# Mutating a nanobody against a bacterial NTF2 family protein

The surface this nanobody covers combines a helix, a neighbouring strand rich in phenylalanine, and loops that include a stretch near the C-terminus. It belongs to the target, a bacterial nuclear transport factor 2 (NTF2) family protein. All complexes here are modelled, and the binding outcomes are predictions drawn from them, not measurements.

Target sequence: MNRDTWVRDLFRCVDAKDSDGWLEFLAPDACFRFGNGAVFEGKSAIREAVTGFFASISSLRHELAETWNHPGSVICRGEVTYTRLDGSTLTIPFVNVLKLDGSLIGDYLIYADTSELYSPSTG

Starting nanobody: QVQLQESGGGLVQAGGSLRLSCAVSGIILSPFFMYWYRQAPGKQRELVAIIFPSGVTIYADSAKGRFTISRDNTKNTVYLQMDNLKPEDTAVYYCNAAALVRSYWGQGTQVTVSS

The two are predicted to dock like this:
Amino acid sequence: MNRDTWVRDLFRCVDAKDSDGWLEFLAPDACFRFGNGAVFEGKSAIREAVTGFFASISSLRHELAETWNHPGSVICRGEVTYTRLDGSTLTIPFVNVLKLDGSLIGDYLIYADTSELYSPSTG
Amino acid sequence: QVQLQESGGGLVQAGGSLRLSCAVSGIILSPFFMYWYRQAPGKQRELVAIIFPSGVTIYADSAKGRFTISRDNTKNTVYLQMDNLKPEDTAVYYCNAAALVRSYWGQGTQVTVSS
């Protein structure tokens, strides 16, 4: 499979808030973790967690800078811009480590500092 | 400031019941997974129960049939009803709220089950 097209299709789903399309990239028993957050296991838990996150923001857009392909894993980095519900934005760097189980993602690991996403920045 | 505050712990005789509450302030609870964990002295913290935002529940084997997790999003509170308590249930019980990128912990409440 073409890994560049595959990564672009993955983020197209994310940026469209297309949880169903995005979940087709994941193995049935996939594990998902965002930074120091909780581990969500299985598509049912992951769907609810992701759907909740998408509902908490107005939009998101990923700008991919680099992708590294290895046997059994894909690593990509870039910047993501979140638009909050009030219309303000936050742009931060991110790294995804995607560990494959066959052709599907078995471990979906996201590293980004979202500490400012929900905080009032200054009063 | 986000706070999770457990209550309802205490001393109870074996076979008895307790209802734990976890009151949450500073965030709206509805999009969060809510967890109860427990930790006995000298043991690792272990999962007791999960309730999803949708209301789906999952229980550890040690809790099935005896414990019931529930949530009341209008009161921003999650509960753990514990029935037919055993001395092995003695532990500090912790409430945890988790969403995709946010996770919050309470300070815990002691449950002691005497024989």

Numbering runs sequentially along each chain, without an antibody scheme. Each step mutates the parent sequence, meaning the best design so far, within its binding loops CDR1, CDR2 and CDR3.

## Step 1: S103Q

The binder's Ser103, in CDR3, has no steady contact with the target. Does S103Q make the nanobody bind better?

Yes, predicted binding goes up, and the mutation is kept. Gln103 brushes the target's Asn36, Gly37 and Ala38, so its longer polar side chain probably reaches a loop that serine cannot.

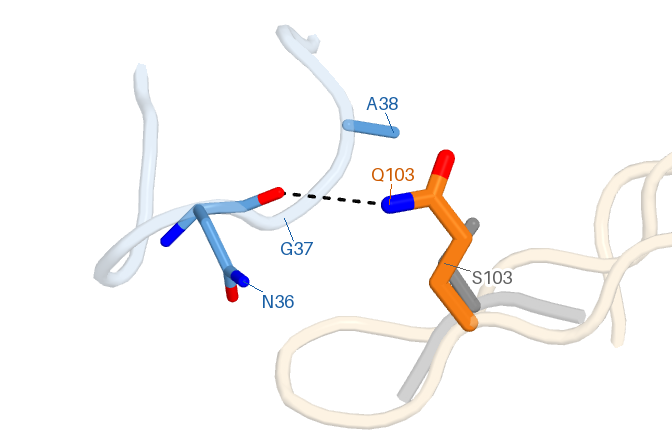
S103Q, with the old side chain gray, the new one orange, and target Asn36, Gly37 and Ala38 blue. These views use one predicted model apiece and draw its polar contacts as dashes; a bond that most other predictions lack is treated as absent in the text.

## Step 2: A99T

Ala99 in CDR3 grazes the target's Phe40. In what direction, if any, would A99T move binding?

Downward, the prediction says, so alanine stays. Thr99 still only grazes Phe40, although binder Gln103 now rests against target Gly37. The contacts do not explain the loss; threonine's branching close to the backbone may strain the loop.

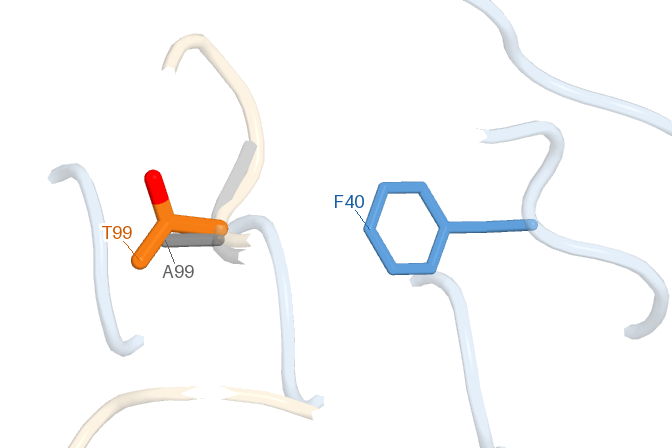
A99T beside target Phe40.

## Step 3: L29Y, F52Y and R102K

Leu29 in CDR1 has no steady partner, Phe52 in CDR2 lies against target Ala45 and Glu48, and Arg102 in CDR3 leans on target Tyr118. How does a variant with L29Y, F52Y and R102K fare?

It is predicted to fare better and becomes the parent sequence. Tyr29 packs against Tyr118 and hydrogen-bonds to its backbone, while binder Val101 loses contact with that residue. Tyr52 and Lys102 keep their predecessors' partners. The new Tyr29 contacts may help, but this step cannot divide the credit.

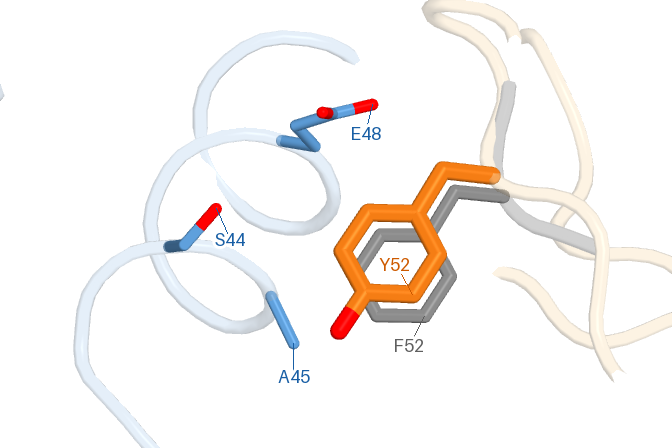
F52Y beside target Ser44, Ala45 and Glu48.

## Step 4: Y52F

The binder's Tyr52 covers Ala45 and Glu48 on the target helix. What effect does Y52F, which removes just the hydroxyl, have on recognition?

Predicted recognition suffers, and tyrosine stays. Phe52 touches the same residues, so the contacts offer no explanation. The hydroxyl may suit the polar surroundings of Glu48, and it probably contributes to the gain in step 3.

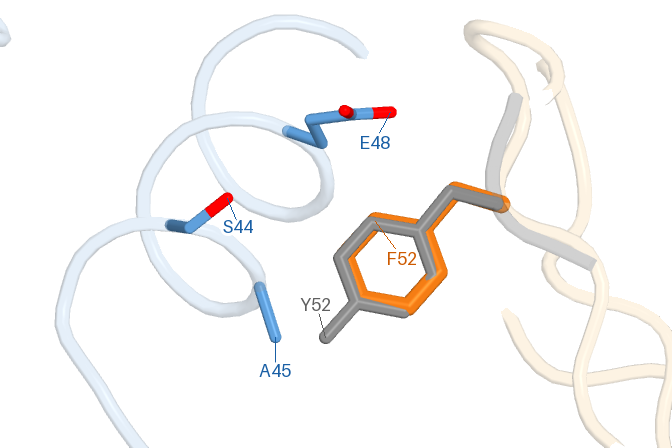
Y52F beside target Ser44, Ala45 and Glu48.

## Step 5: Y29L, Y52F and A99R

In the binder, Tyr29 holds target Tyr118, Tyr52 meets target Ala45 and Glu48, and Ala99 skims target Phe40. Would you expect Y29L, Y52F and A99R to help engagement?

No, they are predicted to hinder it severely and are dropped. The model finds no reliable placement for the nanobody. Earlier designs dock with Leu29 and Phe52, so suspicion falls on placing a charged arginine beside Phe40, though that mutation is not tested alone.

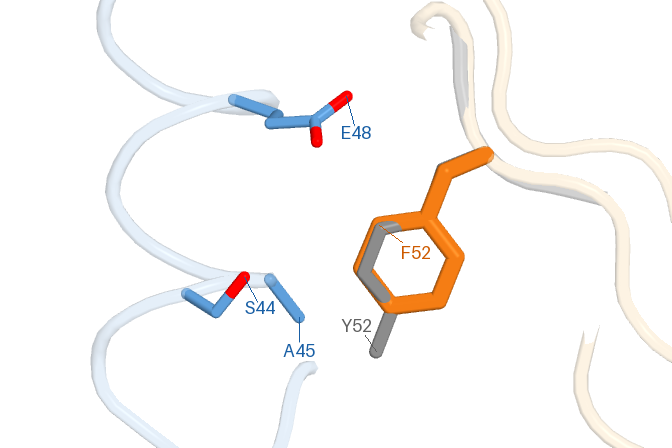
Y52F near target Ser44, Ala45 and Glu48, with the variant overlaid on the parent's pose.

## Step 6: F33W, P53V and L100W

Phe33 in CDR1 contacts target Phe40, Ala45, Glu48 and Ala49, and Pro53 in CDR2 also meets Glu48. Leu100 in CDR3 nestles among target Phe32, Ala49, Val50 and Phe53. Do F33W, P53V and L100W improve binding?

No, predicted binding is far worse, and the parent sequence stands. No dependable complex emerges. The tryptophans may overfill spaces that are already snug, and losing proline may loosen CDR2.

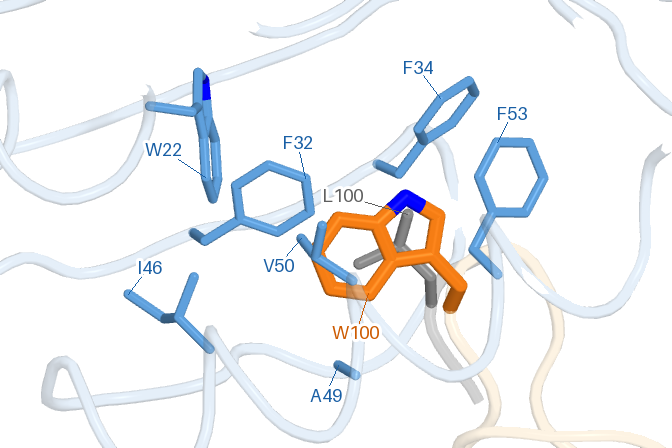
L100W overlaid on the parent's pose, among target residues including Phe32, Phe34, Ala49, Val50 and Phe53.

## Step 7: S30Y and Y52F

Ser30 in CDR1 lightly touches target Gly52 and Ser56, while binder Tyr52 lies on target Ala45 and Glu48. Which way, if any, would S30Y with Y52F move binding?

Sharply downward in the prediction, so neither is kept. Tyr30 packs against target Ser56 and Tyr118, and Phe52 retains the helix contacts, so added contact is no guarantee of improvement. Y52F is unfavourable alone, and the larger drop here suggests that a bulky ring at 30 adds a cost.

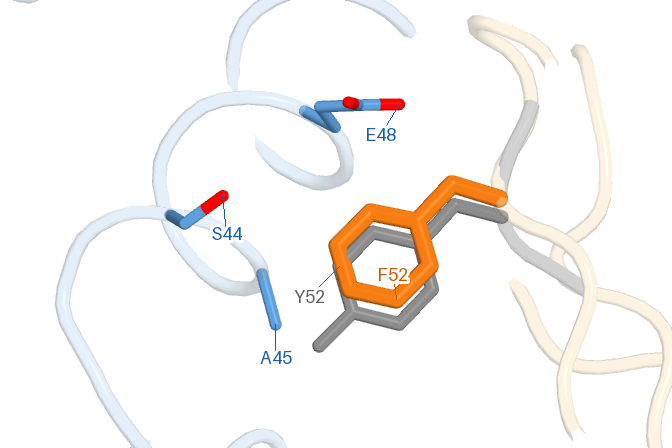
Y52F near target Ser44, Ala45 and Glu48.

## Step 8: F33V

The binder's Phe33 spans the target's loop residue Phe40 and helix residues Ala45, Glu48 and Ala49. How does F33V fare against the parent sequence?

It fares far worse in the model and is discarded. The variant has no trustworthy docked position. Valine is still hydrophobic, but it probably lacks the reach and flat face needed to bridge loop and helix.

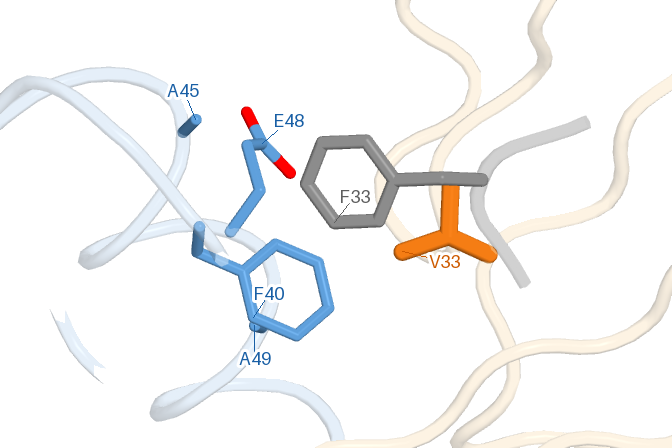
F33V with target Phe40, Ala45, Glu48 and Ala49.

## Step 9: F33I, Y52T and A98Y

The binder's Phe33 and Tyr52 share target Ala45 and Glu48, while Ala98 in CDR3 just reaches target Ala38 and Phe40. What do F33I, Y52T and A98Y do to recognition?

Computed recognition suffers badly, and all are dropped. The nanobody cannot be placed with confidence. Removing both rings from the helix could account for this, as could crowding by Tyr98.

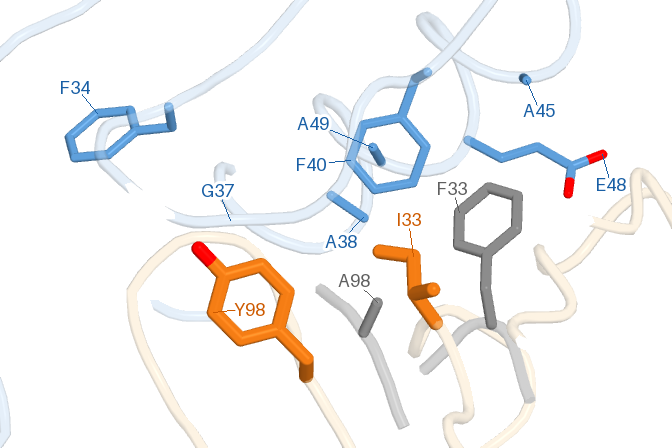
F33I and A98Y among target residues including Ala38, Phe40, Ala45 and Glu48.

## Step 10: S30G and Y35F

In CDR1, Ser30 grazes target Gly52 and Ser56, and Tyr35 grazes target Val39 and Phe40. Should S30G and Y35F help the binder engage?

No, predicted engagement seems unaffected, and the parent sequence is retained. Gly30 brushes only Ser56, Phe35 has no steady contact, and binder Gln103 gains a hydrogen bond to the target's Gly37 backbone. The lost hydroxyls seem to matter little, unless opposing effects cancel.

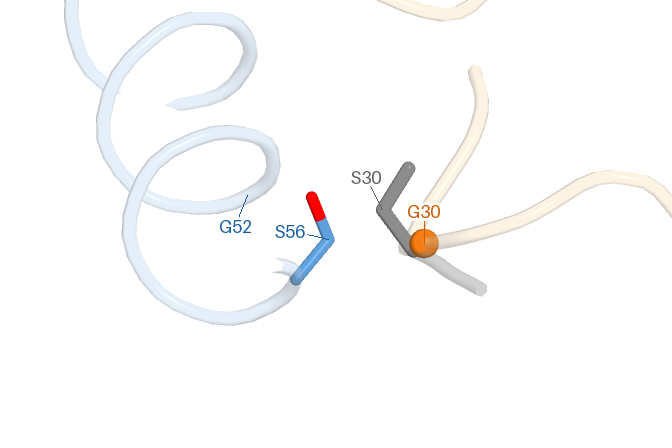
S30G beside target Gly52 and Ser56.

## Step 11: S54F

Ser54 in CDR2 hydrogen-bonds to target Glu48 through both backbone and side chain. Does S54F make the nanobody bind better?

No, it is predicted to bind far worse, so serine stays. Phe54 keeps the backbone bond and lies against Glu48, but the side-chain bond disappears. A nonpolar ring is probably a poor substitute for a hydrogen-bond donor beside a carboxylate.

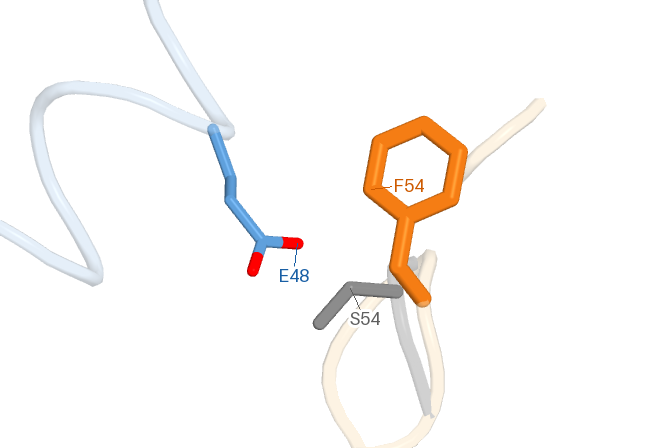
S54F beside target Glu48.

## Step 12: M34A and K102R

Met34 in CDR1 makes no lasting target contact, and binder Lys102 rests on target Tyr118. In what direction, if any, would M34A and K102R shift binding?

Upward, by prediction, and both enter the parent sequence. Arg102 hydrogen-bonds to the backbone of target Thr114 and Ser115, and binder Gln103 gains a bond to that of target Gly37. Arginine's branched tip suits neighbouring carbonyls. Yet the starting design has Arg102 without these bonds, so its surroundings, perhaps including Ala34, probably matter too.

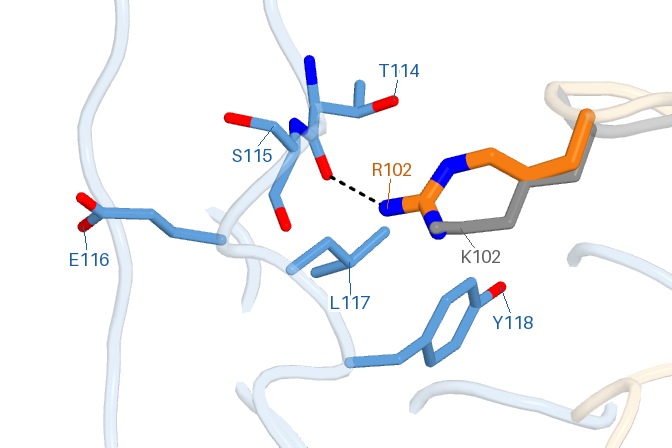
K102R beside the target stretch from Thr114 to Tyr118.

## Step 13: P53Y and L100P

The binder's Pro53 touches target Glu48, and its Leu100 sits among target Phe32, Ala49, Val50 and Phe53. How does a variant with P53Y and L100P compare?

It is predicted to fare far worse and is set aside. Tyr53 trades packing for a backbone hydrogen bond to Glu48, and Pro100 reaches only Ala49 and Phe53. Binder Val101 gains a backbone bond with target Gly37, but binder Gln103 loses its bonds to that loop, and binder Phe33 leaves Ala49. Proline plausibly underfills the hydrophobic patch and bends CDR3, though Tyr53 may share the blame.

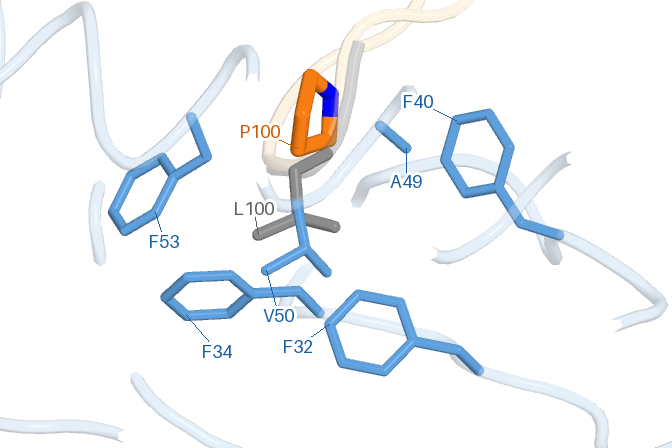
L100P among target residues including Phe32, Ala49, Val50 and Phe53.

## Step 14: F33D

The binder's Phe33 sits against target Phe40, Ala45, Glu48 and Ala49. How does F33D affect recognition?

Modelled recognition suffers greatly, and phenylalanine stays. No convincing bound arrangement appears. Like valine, aspartate removes the ring, and it probably adds a penalty by bringing negative charge to a mostly nonpolar patch beside Glu48.

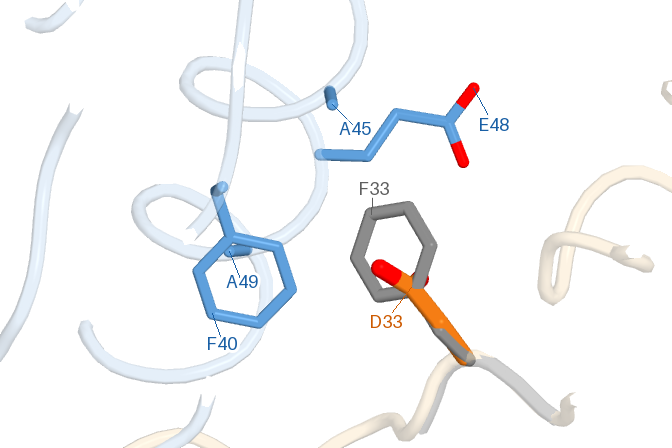
F33D overlaid on the parent's pose, with target Phe40, Ala45, Glu48 and Ala49.

## Step 15: A99M

The binder's Ala99 makes only glancing contact with target Phe40. Would you expect A99M to aid engagement?

No, computed engagement is about the same, so alanine remains. Met99 brushes target Gly37, Ala38 and Phe40. Binder Tyr29 and Arg102 gain hydrogen bonds to the target's Tyr118 backbone and Thr114 respectively, while binder Pro31 loses its packing against target Gly52. Since methionine is tolerated, threonine's problem is more likely shape than size.

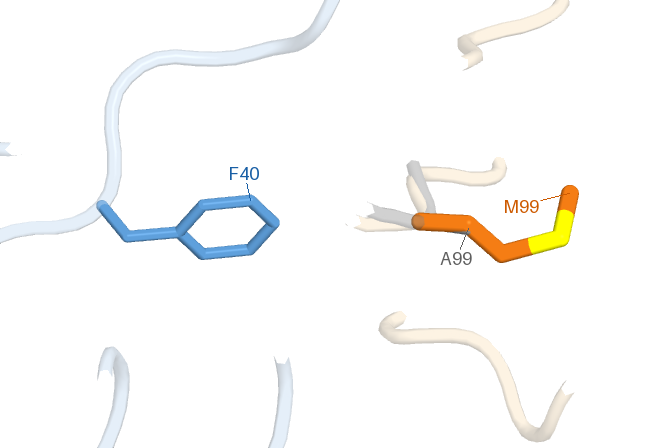
A99M beside target Phe40.

## Step 16: Y29W and S54H

The binder's Tyr29 leans on target Tyr118, and its Ser54 hydrogen-bonds to target Glu48. Do Y29W and S54H strengthen binding?

No, predicted binding falls steeply, and neither is kept. His54 preserves the hydrogen bonds and packs against Glu48, but Trp29 has no steady contact. Binder Arg102 loses its bond to target Thr114, and binder Gln103 its hold on target Gly37. New packing appears between binder Tyr52 and target Ser44, and between binder Val101 and Arg102 and target Tyr118. Either larger ring may be shifting the interface.

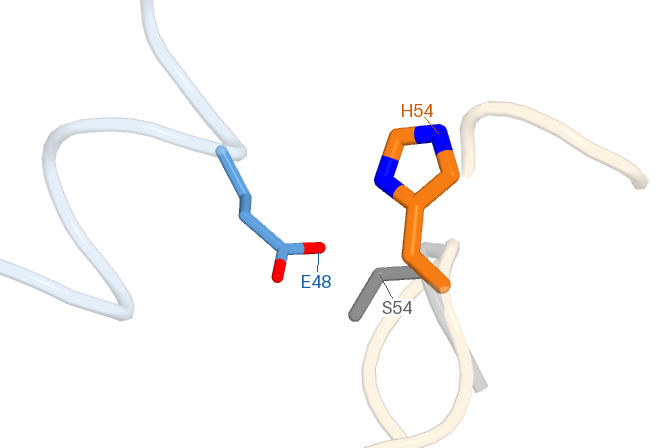
S54H beside target Glu48.

## The design with L29Y, M34A, F52Y and S103Q

The best design overall comes from step 12. Its interface is modelled with confidence, and it is predicted to bind far better than the starting nanobody.

Final sequence: QVQLQESGGGLVQAGGSLRLSCAVSGIIYSPFFAYWYRQAPGKQRELVAIIYPSGVTIYADSAKGRFTISRDNTKNTVYLQMDNLKPEDTAVYYCNAAALVRQYWGQGTQVTVSS

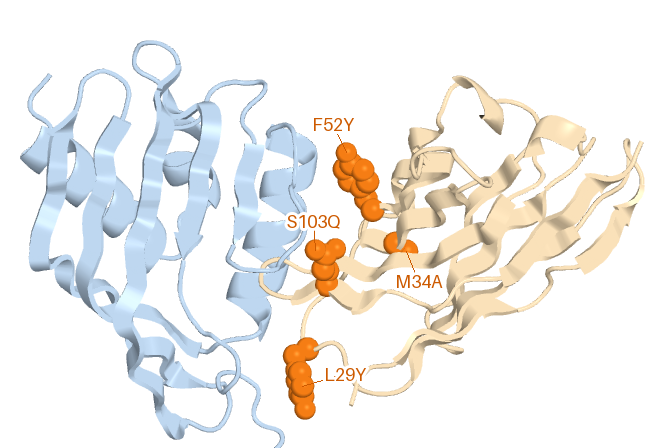
The whole final complex, with the target pale blue, the binder pale orange, and side chains that differ from the start as orange spheres.

## What this target wants from a binder

The predictions favour a closely fitted hydrophobic centre. Binder Phe33 bridges target Phe40 and the helix, while binder Leu100 and Val101 cover the patch around target Phe32, Phe34 and Phe53. The evidence is firmest for Phe33, which is tested on its own.

Around that centre, they favour side chains that can hydrogen-bond: Tyr52 and a small Ser54 beside target Glu48, and Gln103 along the backbone of target Asn36 and Gly37. Binder Tyr29 and Arg102 hold the target's C-terminal stretch, although they, like Ala34, are supported only by combined mutations.

The predictions argue against small or acidic residues at binder position 33, phenylalanine at 52 or 54, and threonine at 99. Less directly, they discourage tryptophan at 29 or 33, tyrosine at 30, arginine at 99, and proline or tryptophan at 100.